The binder covers a largely polar surface of a bacterial SiaC family regulatory phosphoprotein domain-containing protein. Two loops there each present a tyrosine, a pair of serines sits at the start of a helix, and charged side chains lie around them. The binder is a helical miniprotein of 84 residues that meets this surface with its second and third helices and the loop between them.

Target sequence: MRVFDTIQQTVSTPLVSYEPGGRVLAISGESYPENSFEFYAPIAQWVKAALADPEGLTLDINVSYMNSSSTKCMLDLLDLFEDAYGRGAAVSITWRYDRENPRSLDLAEEFKEEVTLPFAIVELEE

Starting binder sequence: MSEERREKLEEFRRKLAEIERRGREFPEFPEGRERIERLIGWIASEIREFANGLRVERALRAIEELLEQAFALLEELAEERRNQ

Computed backbone of the complex, before any changes:
């Protein structure tokens, strides 16, 4: 049984929570912390450990804005998923966007180009 | 930091300060003010990234796009006030 201490949303950092039944790590909100490395480091540590399990992990993203350093941290996180995919782990990414927010869709497309694992871009329903 | 990057940084900080000043001029438009405040926060963050040398080309593009959006919004609010 794997536990993740939920990171509560702030105006500049997303909500990060884990649903163990579906093996889903969810990230939602906006990301422009003063120190992106500091914010994402514990998340990356947890993800690295979770991805040692071949049953894998699903990443569910609903982020409307990311500053430049957050995008670098997210790319590093996606590299962990891609490495696990290469080892045969059951991984996937779902990126959700609001139809009225083309910035989030552009971001999703940018990230999708950097991996080969299953990556779905999904329009949010109201 | 290169002289070119320092000059750009000074330009960006001046423009952000102008947006902060002008954004305070529209208390009667709370939705517009909230949108300006979000843009201010995003721009300030990207300026910090640009100053720190982290993903400089991406930060530069983001700052220019966000500044354009913020000035356009300010003009929209000014026009809306004139039509009241």
């Amino acid at each position: 049984m794997r536990v993740f201490d939920t990171i509560q949303q702030t105006v500049s950092t997303p909500l990060v929570s884990y649903e163990p039944g579906g093996r889903v790590l969810a990230i939602s909100g906006e990301s422009y912390p003063e120190n992106s490395f500091e914010f994402y480091a514990p998340i990356a540590q947890w993800v690295k450990a979770a991805l040692a399990d071949p049953e894998g992990l699903t990443l569910d993203i609903n982020v409307s804005y990311m500053n430049s350093s957050s995008t670098k941290c997210m790319l590093d996180l996606l590299d962990l998923f891609e490495d696990a995919y290469g080892r045969g782990a059951a991984v996937s990414i779902t990126w959700r966007y609001d139809r009225e927010n083309p910035r989030s869709l552009d971001l999703a497309e940018e990230f999708k180009e950097e991996v080969t694992l299953p990556f779905a871009i999904v329009e949010l329903e109201e | 930091m290169s002289e070119e990057r320092r000059e750009k940084l000074e330009e960006f900080r001046r423009k952000l300060a102008e947006i902060e000043r002008r954004g305070r001029e529209f208390p009667e438009f709370p939705e517009g003010r909230e949108r300006i405040e979000r843009l201010i926060g995003w721009i300030a963050s990207e300026i910090r990234e640009f100053a720190n040398g982290l993903r400089v080309e991406r930060a530069l593009r983001a700052i220019e796009e966000l500044l354009e959006q913020a000035f356009a919004l300010l003009e929209e609010l000014a026009e809306e006030r004139r039509n009241q």

All structures and binding outcomes here are computed predictions of the interface, and none has been tested by experiment. Each variant is made from, and compared with, the best design so far, called the parent.

## Variant 1: W42Y and E49L

Together, W42Y and E49L are predicted to diminish binding sharply. On the parent's second helix, W42 lies against the target's E30, Y32 and Y65 and hydrogen-bonds to E30, while E49 hydrogen-bonds to the side chain and backbone of target S69. Tyrosine offers a smaller ring, and leucine cannot make those bonds. The variant has no reliable modelled placement, and either mutation could be responsible.

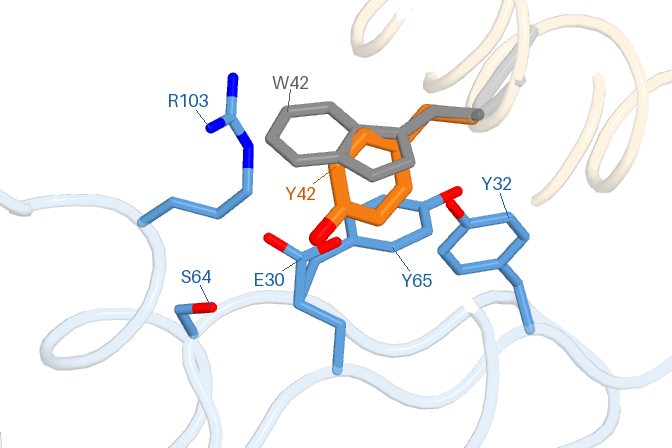
W42Y laid onto the parent's pose, with the old side chain in gray, the new one in orange and target residues including E30, Y32 and Y65 in blue. Here and below, any dashes link polar atoms that lie close in one sampled model; some don't hold up in repeat predictions, and the text doesn't count them.

## Variant 2: E46G and L66A

The pair E46G and L66A is predicted to diminish binding greatly. Binder E46, on the second helix, hydrogen-bonds to the target's Y65 and S68, including the S68 backbone, and rests against Y65 and N67. Binder L66, on the third helix, only grazes target Y65 and R103. No dependable complex emerges, plausibly because glycine removes the glutamate's whole network and can also loosen a helix.

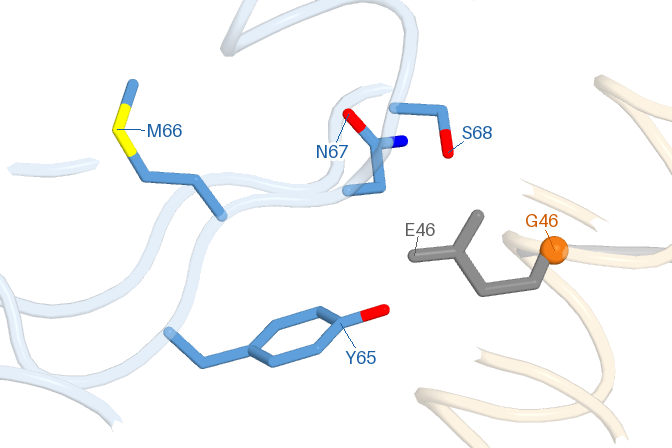
E46G overlaid on the parent's pose beside target Y65, N67 and S68.

## Variant 3: E46D and R58E

Combining E46D with R58E is predicted to diminish binding severely. Aspartate keeps the charge of binder E46 but has less reach toward target Y65 and S68. On the third helix, R58E replaces a salt bridge to target E110 with a potentially repulsive acid. Both changes could contribute, but the binder's position is too uncertain to tell.

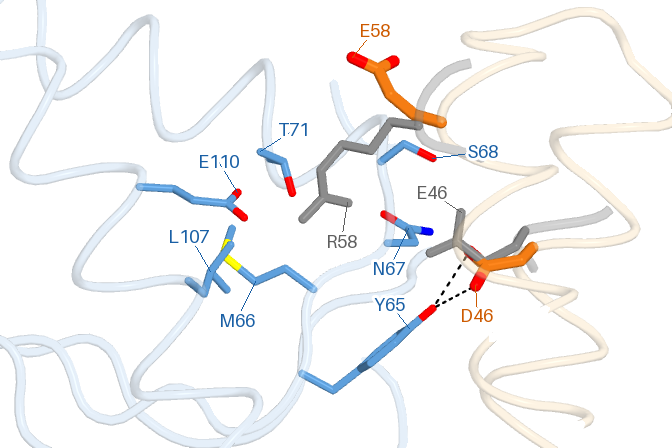
E46D and R58E with target Y65, S68, T71 and E110.

## Variant 4: G41A and E46Y

With G41A and E46Y, predicted binding diminishes steeply. G41, on the binder's second helix, scarcely reaches target Y32, and alanine adds only a methyl group. Tyrosine puts a bulky neutral ring where glutamate bonded to target Y65 and S68. That seems the likelier disruption, although no trustworthy bound structure is available to confirm it.

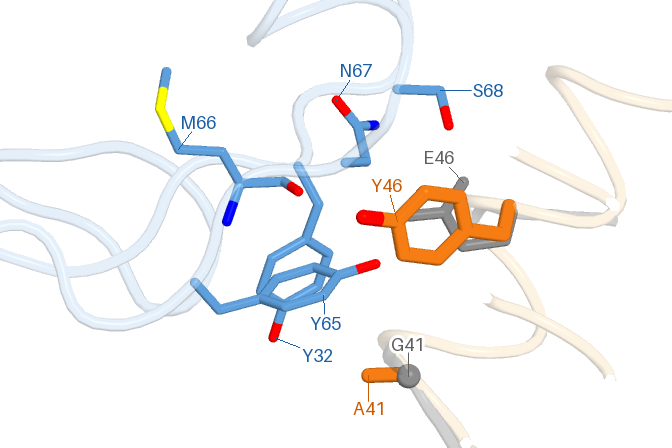
E46Y and G41A superimposed on the parent's pose near target Y32, Y65 and S68.

## Variant 5: W42N and E49L

W42N paired with E49L is predicted to diminish binding by a wide margin. Asparagine is probably too small to span target Y32 and Y65 as tryptophan does, and leucine again gives up the hydrogen bonds to target S69. The binder finds no convincing placement. Because variant 1 also carries E49L, neither variant isolates the tryptophan's role.

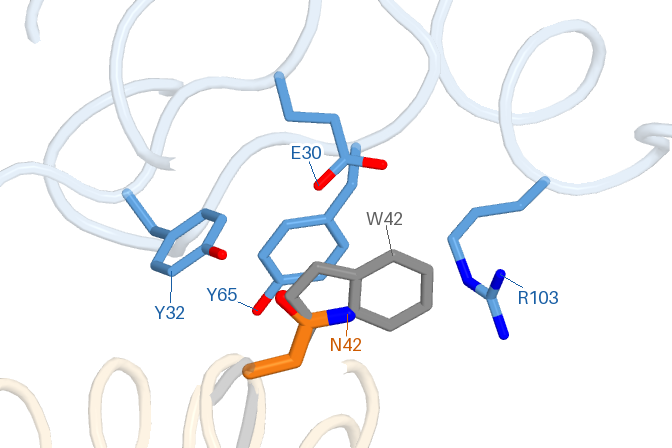
W42N laid onto the parent's pose among target E30, Y32 and Y65.

## Variant 6: Q69E

The single mutation Q69E is predicted to boost binding. On the binder's third helix, glutamine formed a hydrogen bond with target R103, and glutamate now forms a salt bridge with it. The two side chains are nearly the same size, so the gain probably comes from adding a complementary charge where the shape already fits. Q69E is carried forward into the new parent.

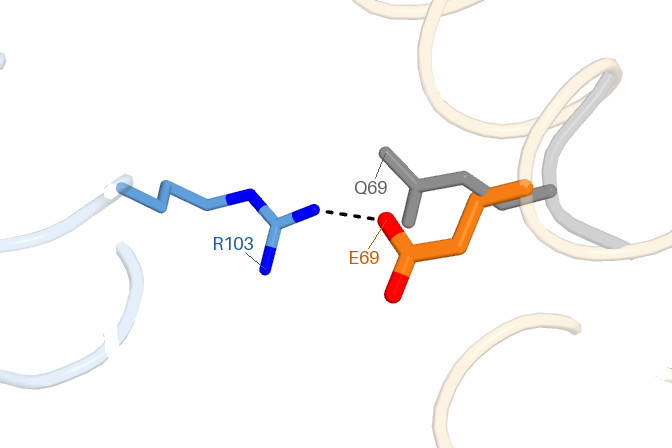
Q69E beside target R103.

## Variant 7: R58H

R58H leaves predicted binding about the same. Binder R58 rests against target S68 and T71 and pairs with E110, whereas histidine retains only the S68 contact. The salt bridge therefore appears to add little, as is common for ion pairs open to water. The parent keeps its arginine.

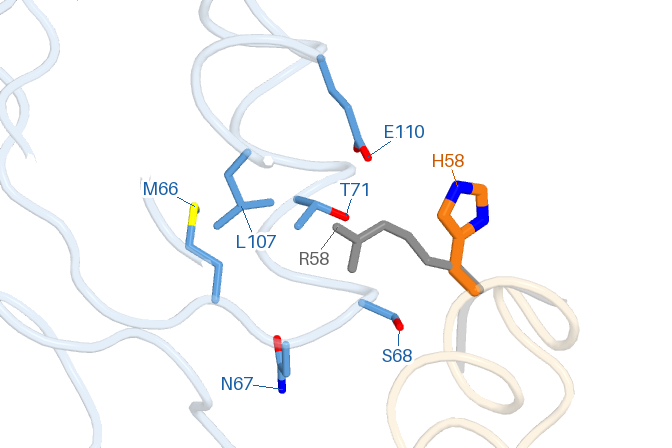
R58H with target S68, T71 and E110.

## Variant 8: W42V and A59L

Introducing W42V and A59L is predicted to diminish binding strongly. Valine lacks both the broad ring that covers the target's tyrosines and the donor that bonds to its E30. Binder A59, on the third helix, hydrogen-bonds through its backbone to target S68, a close approach that leucine may crowd. Without a reliable model of the complex, both explanations remain inferences.

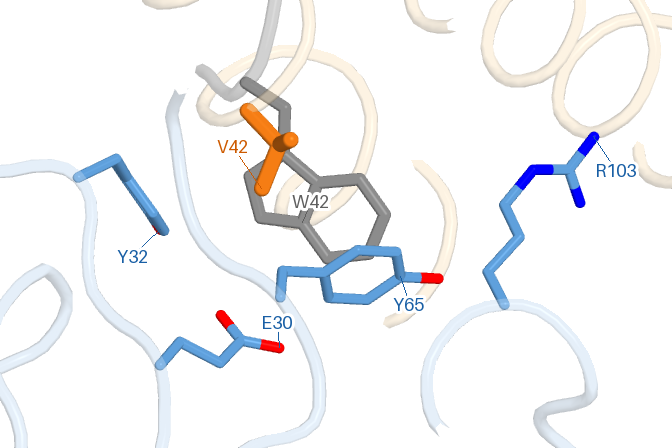
W42V with target E30, Y32 and Y65.

## Variant 9: G41W and R58L

G41W with R58L is predicted to diminish binding substantially. The new tryptophan lies against target V11 and Y32, while the leucine merely brushes S68 and gives up the contacts with T71 and E110. Binder L66, which sits against target Y65 in the current parent, loses that contact too. Since histidine is tolerated at binder position 58, the bulky tryptophan may be shifting the binder, though the mutations are not tested separately.

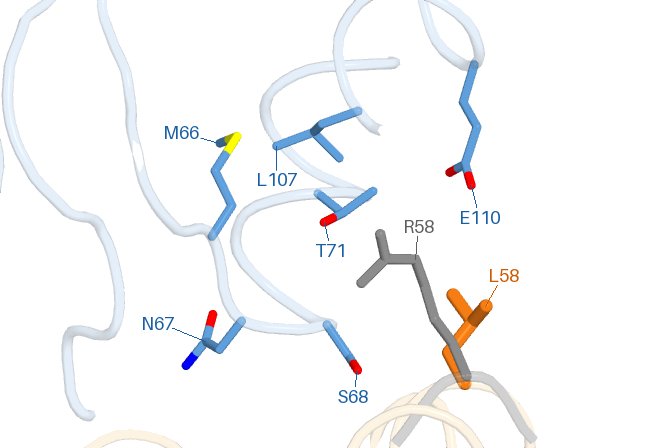
R58L near target S68, T71 and E110.

## Variant 10: E49R and R58V

When E49R and R58V are combined, predicted binding diminishes sharply. Binder E49 accepts hydrogen bonds from target S69 near the start of a helix, where free backbone NH groups generally favor an acid. Arginine is longer, positive and unable to accept those bonds. Valine is too short to reach target E110, but variant 7 suggests that this matters less. The variant's own contacts cannot be assigned with confidence.

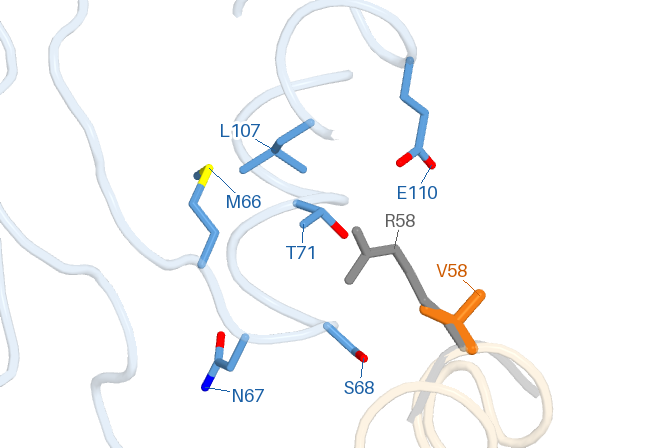
R58V overlaid on the parent's pose near target S68, T71 and E110.

## Variant 11: R55E and R58Y

R55E and R58Y together are predicted to leave binding essentially unchanged. In the binder's loop, glutamate rests against target S68 and K72 as arginine did, and forms no salt bridge with the lysine. The tyrosine makes only glancing contact with target S68, again suggesting that the bridge to E110 is dispensable. Neither mutation is kept.

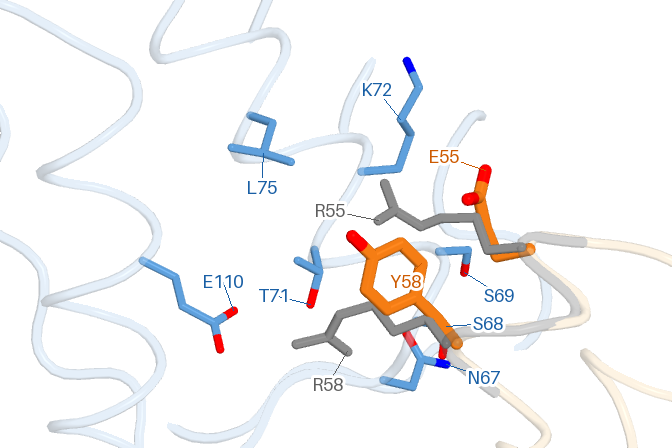
R55E and R58Y with target S68, T71, K72 and E110.

## Variant 12: E46R

On its own, E46R is predicted to diminish binding greatly. A long, positive side chain replaces the carboxylate that bonds to target Y65 and S68, and no credible bound arrangement remains. This variant isolates binder position 46, and suggests that the site needs a hydrogen-bond acceptor that fits against the target's backbone.

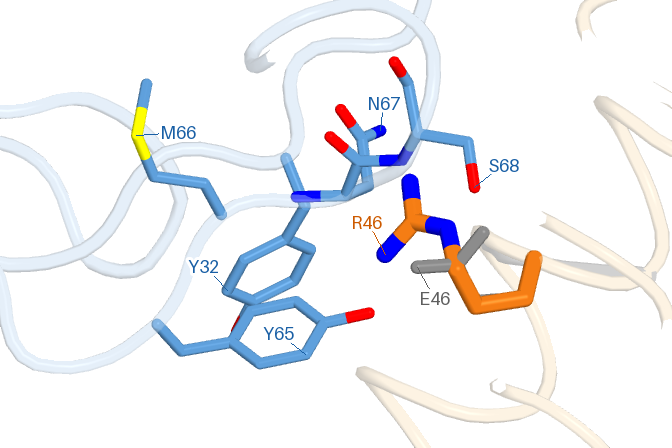
E46R superimposed on the parent's pose beside target Y65, N67 and S68.

## Variant 13: A59K and L66A

The mutations A59K and L66A are predicted to diminish binding severely. Lysine adds bulk and charge where the binder's backbone meets target S68, and alanine trims away the side chain that lay against target Y65. Crowding, lost packing or both could explain the result, but the binder cannot be placed reliably.

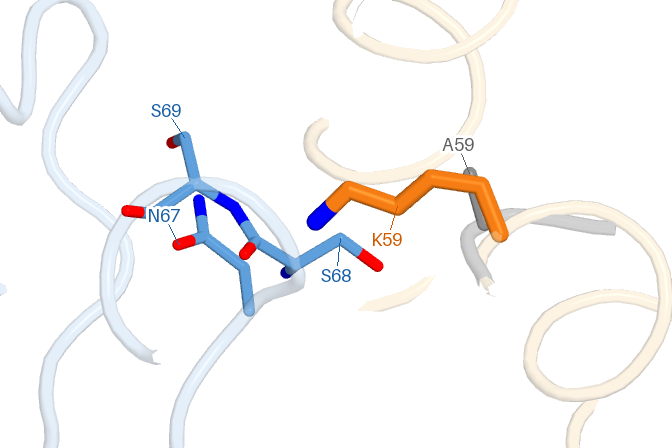
A59K laid onto the parent's pose next to target N67, S68 and S69.

## Variant 14: E46D and L66F

E46D alongside L66F is predicted to diminish binding steeply. Aspartate keeps the hydrogen bond to target Y65 but loses those to S68, along with the packing against Y65 and N67. Phenylalanine contacts target Y65 and R103, and binder E49 picks up bonds to target N67 and the S68 backbone. These additions apparently fail to make up for the shorter acid, although the larger ring may carry its own cost.

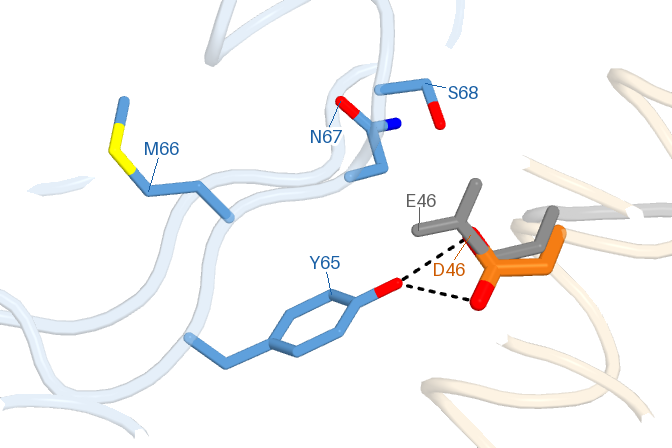
E46D with target Y65, N67 and S68.

## Variant 15: G41M and S45H

With G41M and S45H in place, predicted binding diminishes dramatically. Binder S45 nestles against target Y32 and hydrogen-bonds to N67, and binder G41 faces the same tyrosine one turn away. Two larger side chains may hold the second helix off the surface, though the modelled complex is too uncertain to show this.

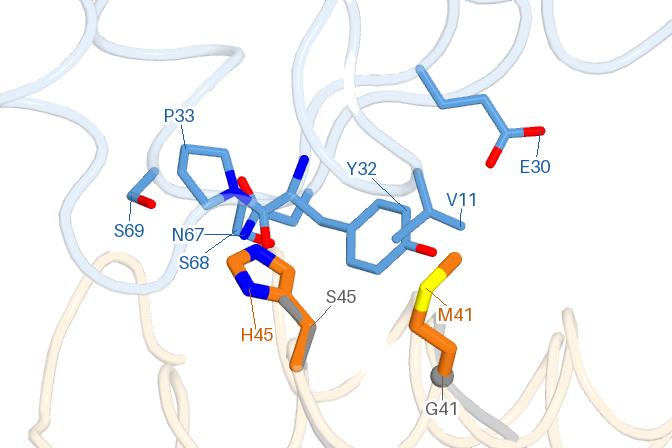
S45H and G41M overlaid on the parent's pose near target V11, Y32 and N67.

## Variant 16: E69Y

E69Y alone is predicted to diminish binding strongly. Tyrosine cannot form the salt bridge to target R103, and the binder no longer has a well-defined placement. Neutral glutamine supports an interface in the starting design, so the ring's bulk probably matters in addition to the lost charge.

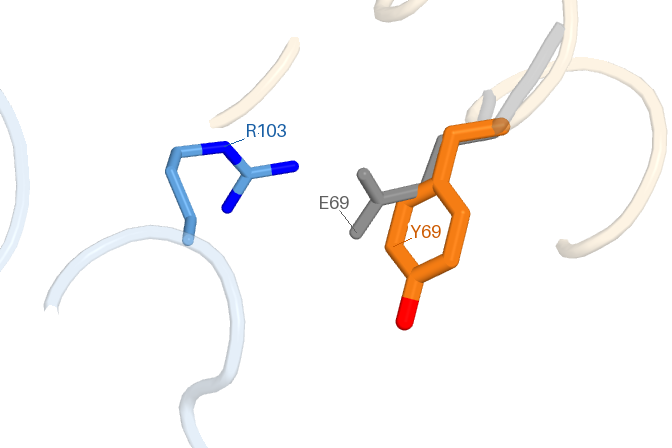
E69Y superimposed on the parent's pose beside target R103.

## Variant 17: E46T and L66Q

Pairing E46T with L66Q is predicted to diminish binding by a large margin. Threonine is uncharged and probably too short to link target Y65 and S68, while glutamine puts a polar amide where leucine met the Y65 ring. No dependable structure results, and the two effects cannot be separated.

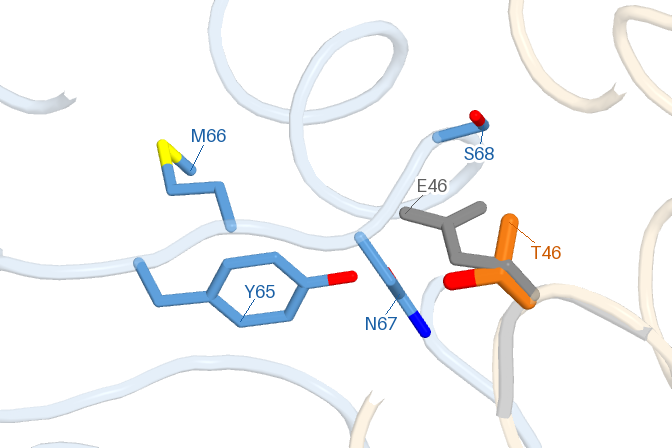
E46T laid onto the parent's pose beside target Y65, N67 and S68.

## Variant 18: G41A and R55V

Together, G41A and R55V are predicted to boost binding. Alanine settles against target Y32, which glycine hardly reached, and may also steady the helix. Valine keeps the loop's contacts with target S68 and K72, adds one with S69, and removes a positive charge beside the lysine. Binder R48 also comes to rest against target E34. Neither mutation can be credited alone, and both are carried forward.

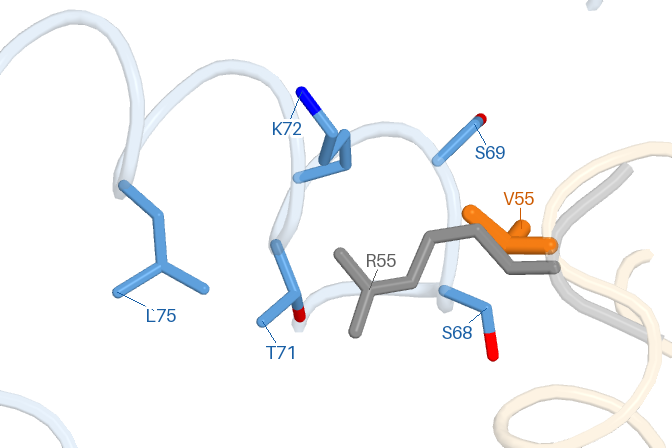
R55V with target S68, S69 and K72.

## What the target favors

The best design is variant 18, which carries G41A, R55V and Q69E. Its interface is modelled with confidence, and the three mutations together are predicted to boost binding greatly over the start.

Final binder sequence: MSEERREKLEEFRRKLAEIERRGREFPEFPEGRERIERLIAWIASEIREFANGLVVERALRAIEELLEEAFALLEELAEERRNQ

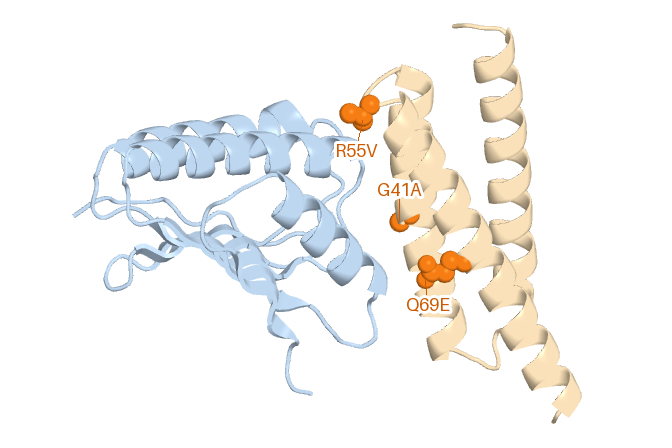
The final complex, with the target in pale blue, the binder in pale orange and the side chains from G41A, R55V and Q69E as orange spheres.

The predictions favor a binder whose second helix carries the core of the interface. The clearest requirement is glutamate at position 46, with the reach to bond to both Y65 and S68 of the target. Tryptophan at 42 covers the target's two tyrosines and bonds to its E30, which also pairs with binder R38. A small serine at 45 and glutamate at 49 satisfy target N67 and S69. Support for binder positions 42, 45 and 49 comes only from paired mutations.

Around this core, the predictions favor glutamate at binder position 69, opposite target R103, and modest nonpolar side chains where the surfaces meet closely: alanine at 41 and 59, valine at 55 and leucine at 66. Binder positions 55 and 58 appear the most tolerant, and the salt bridge to target E110 seems optional. The results argue against shortening, neutralizing or reversing the acid at 46, removing the acid at 49, shrinking the ring at 42, and placing bulky side chains at 41, 45, 59 or 69.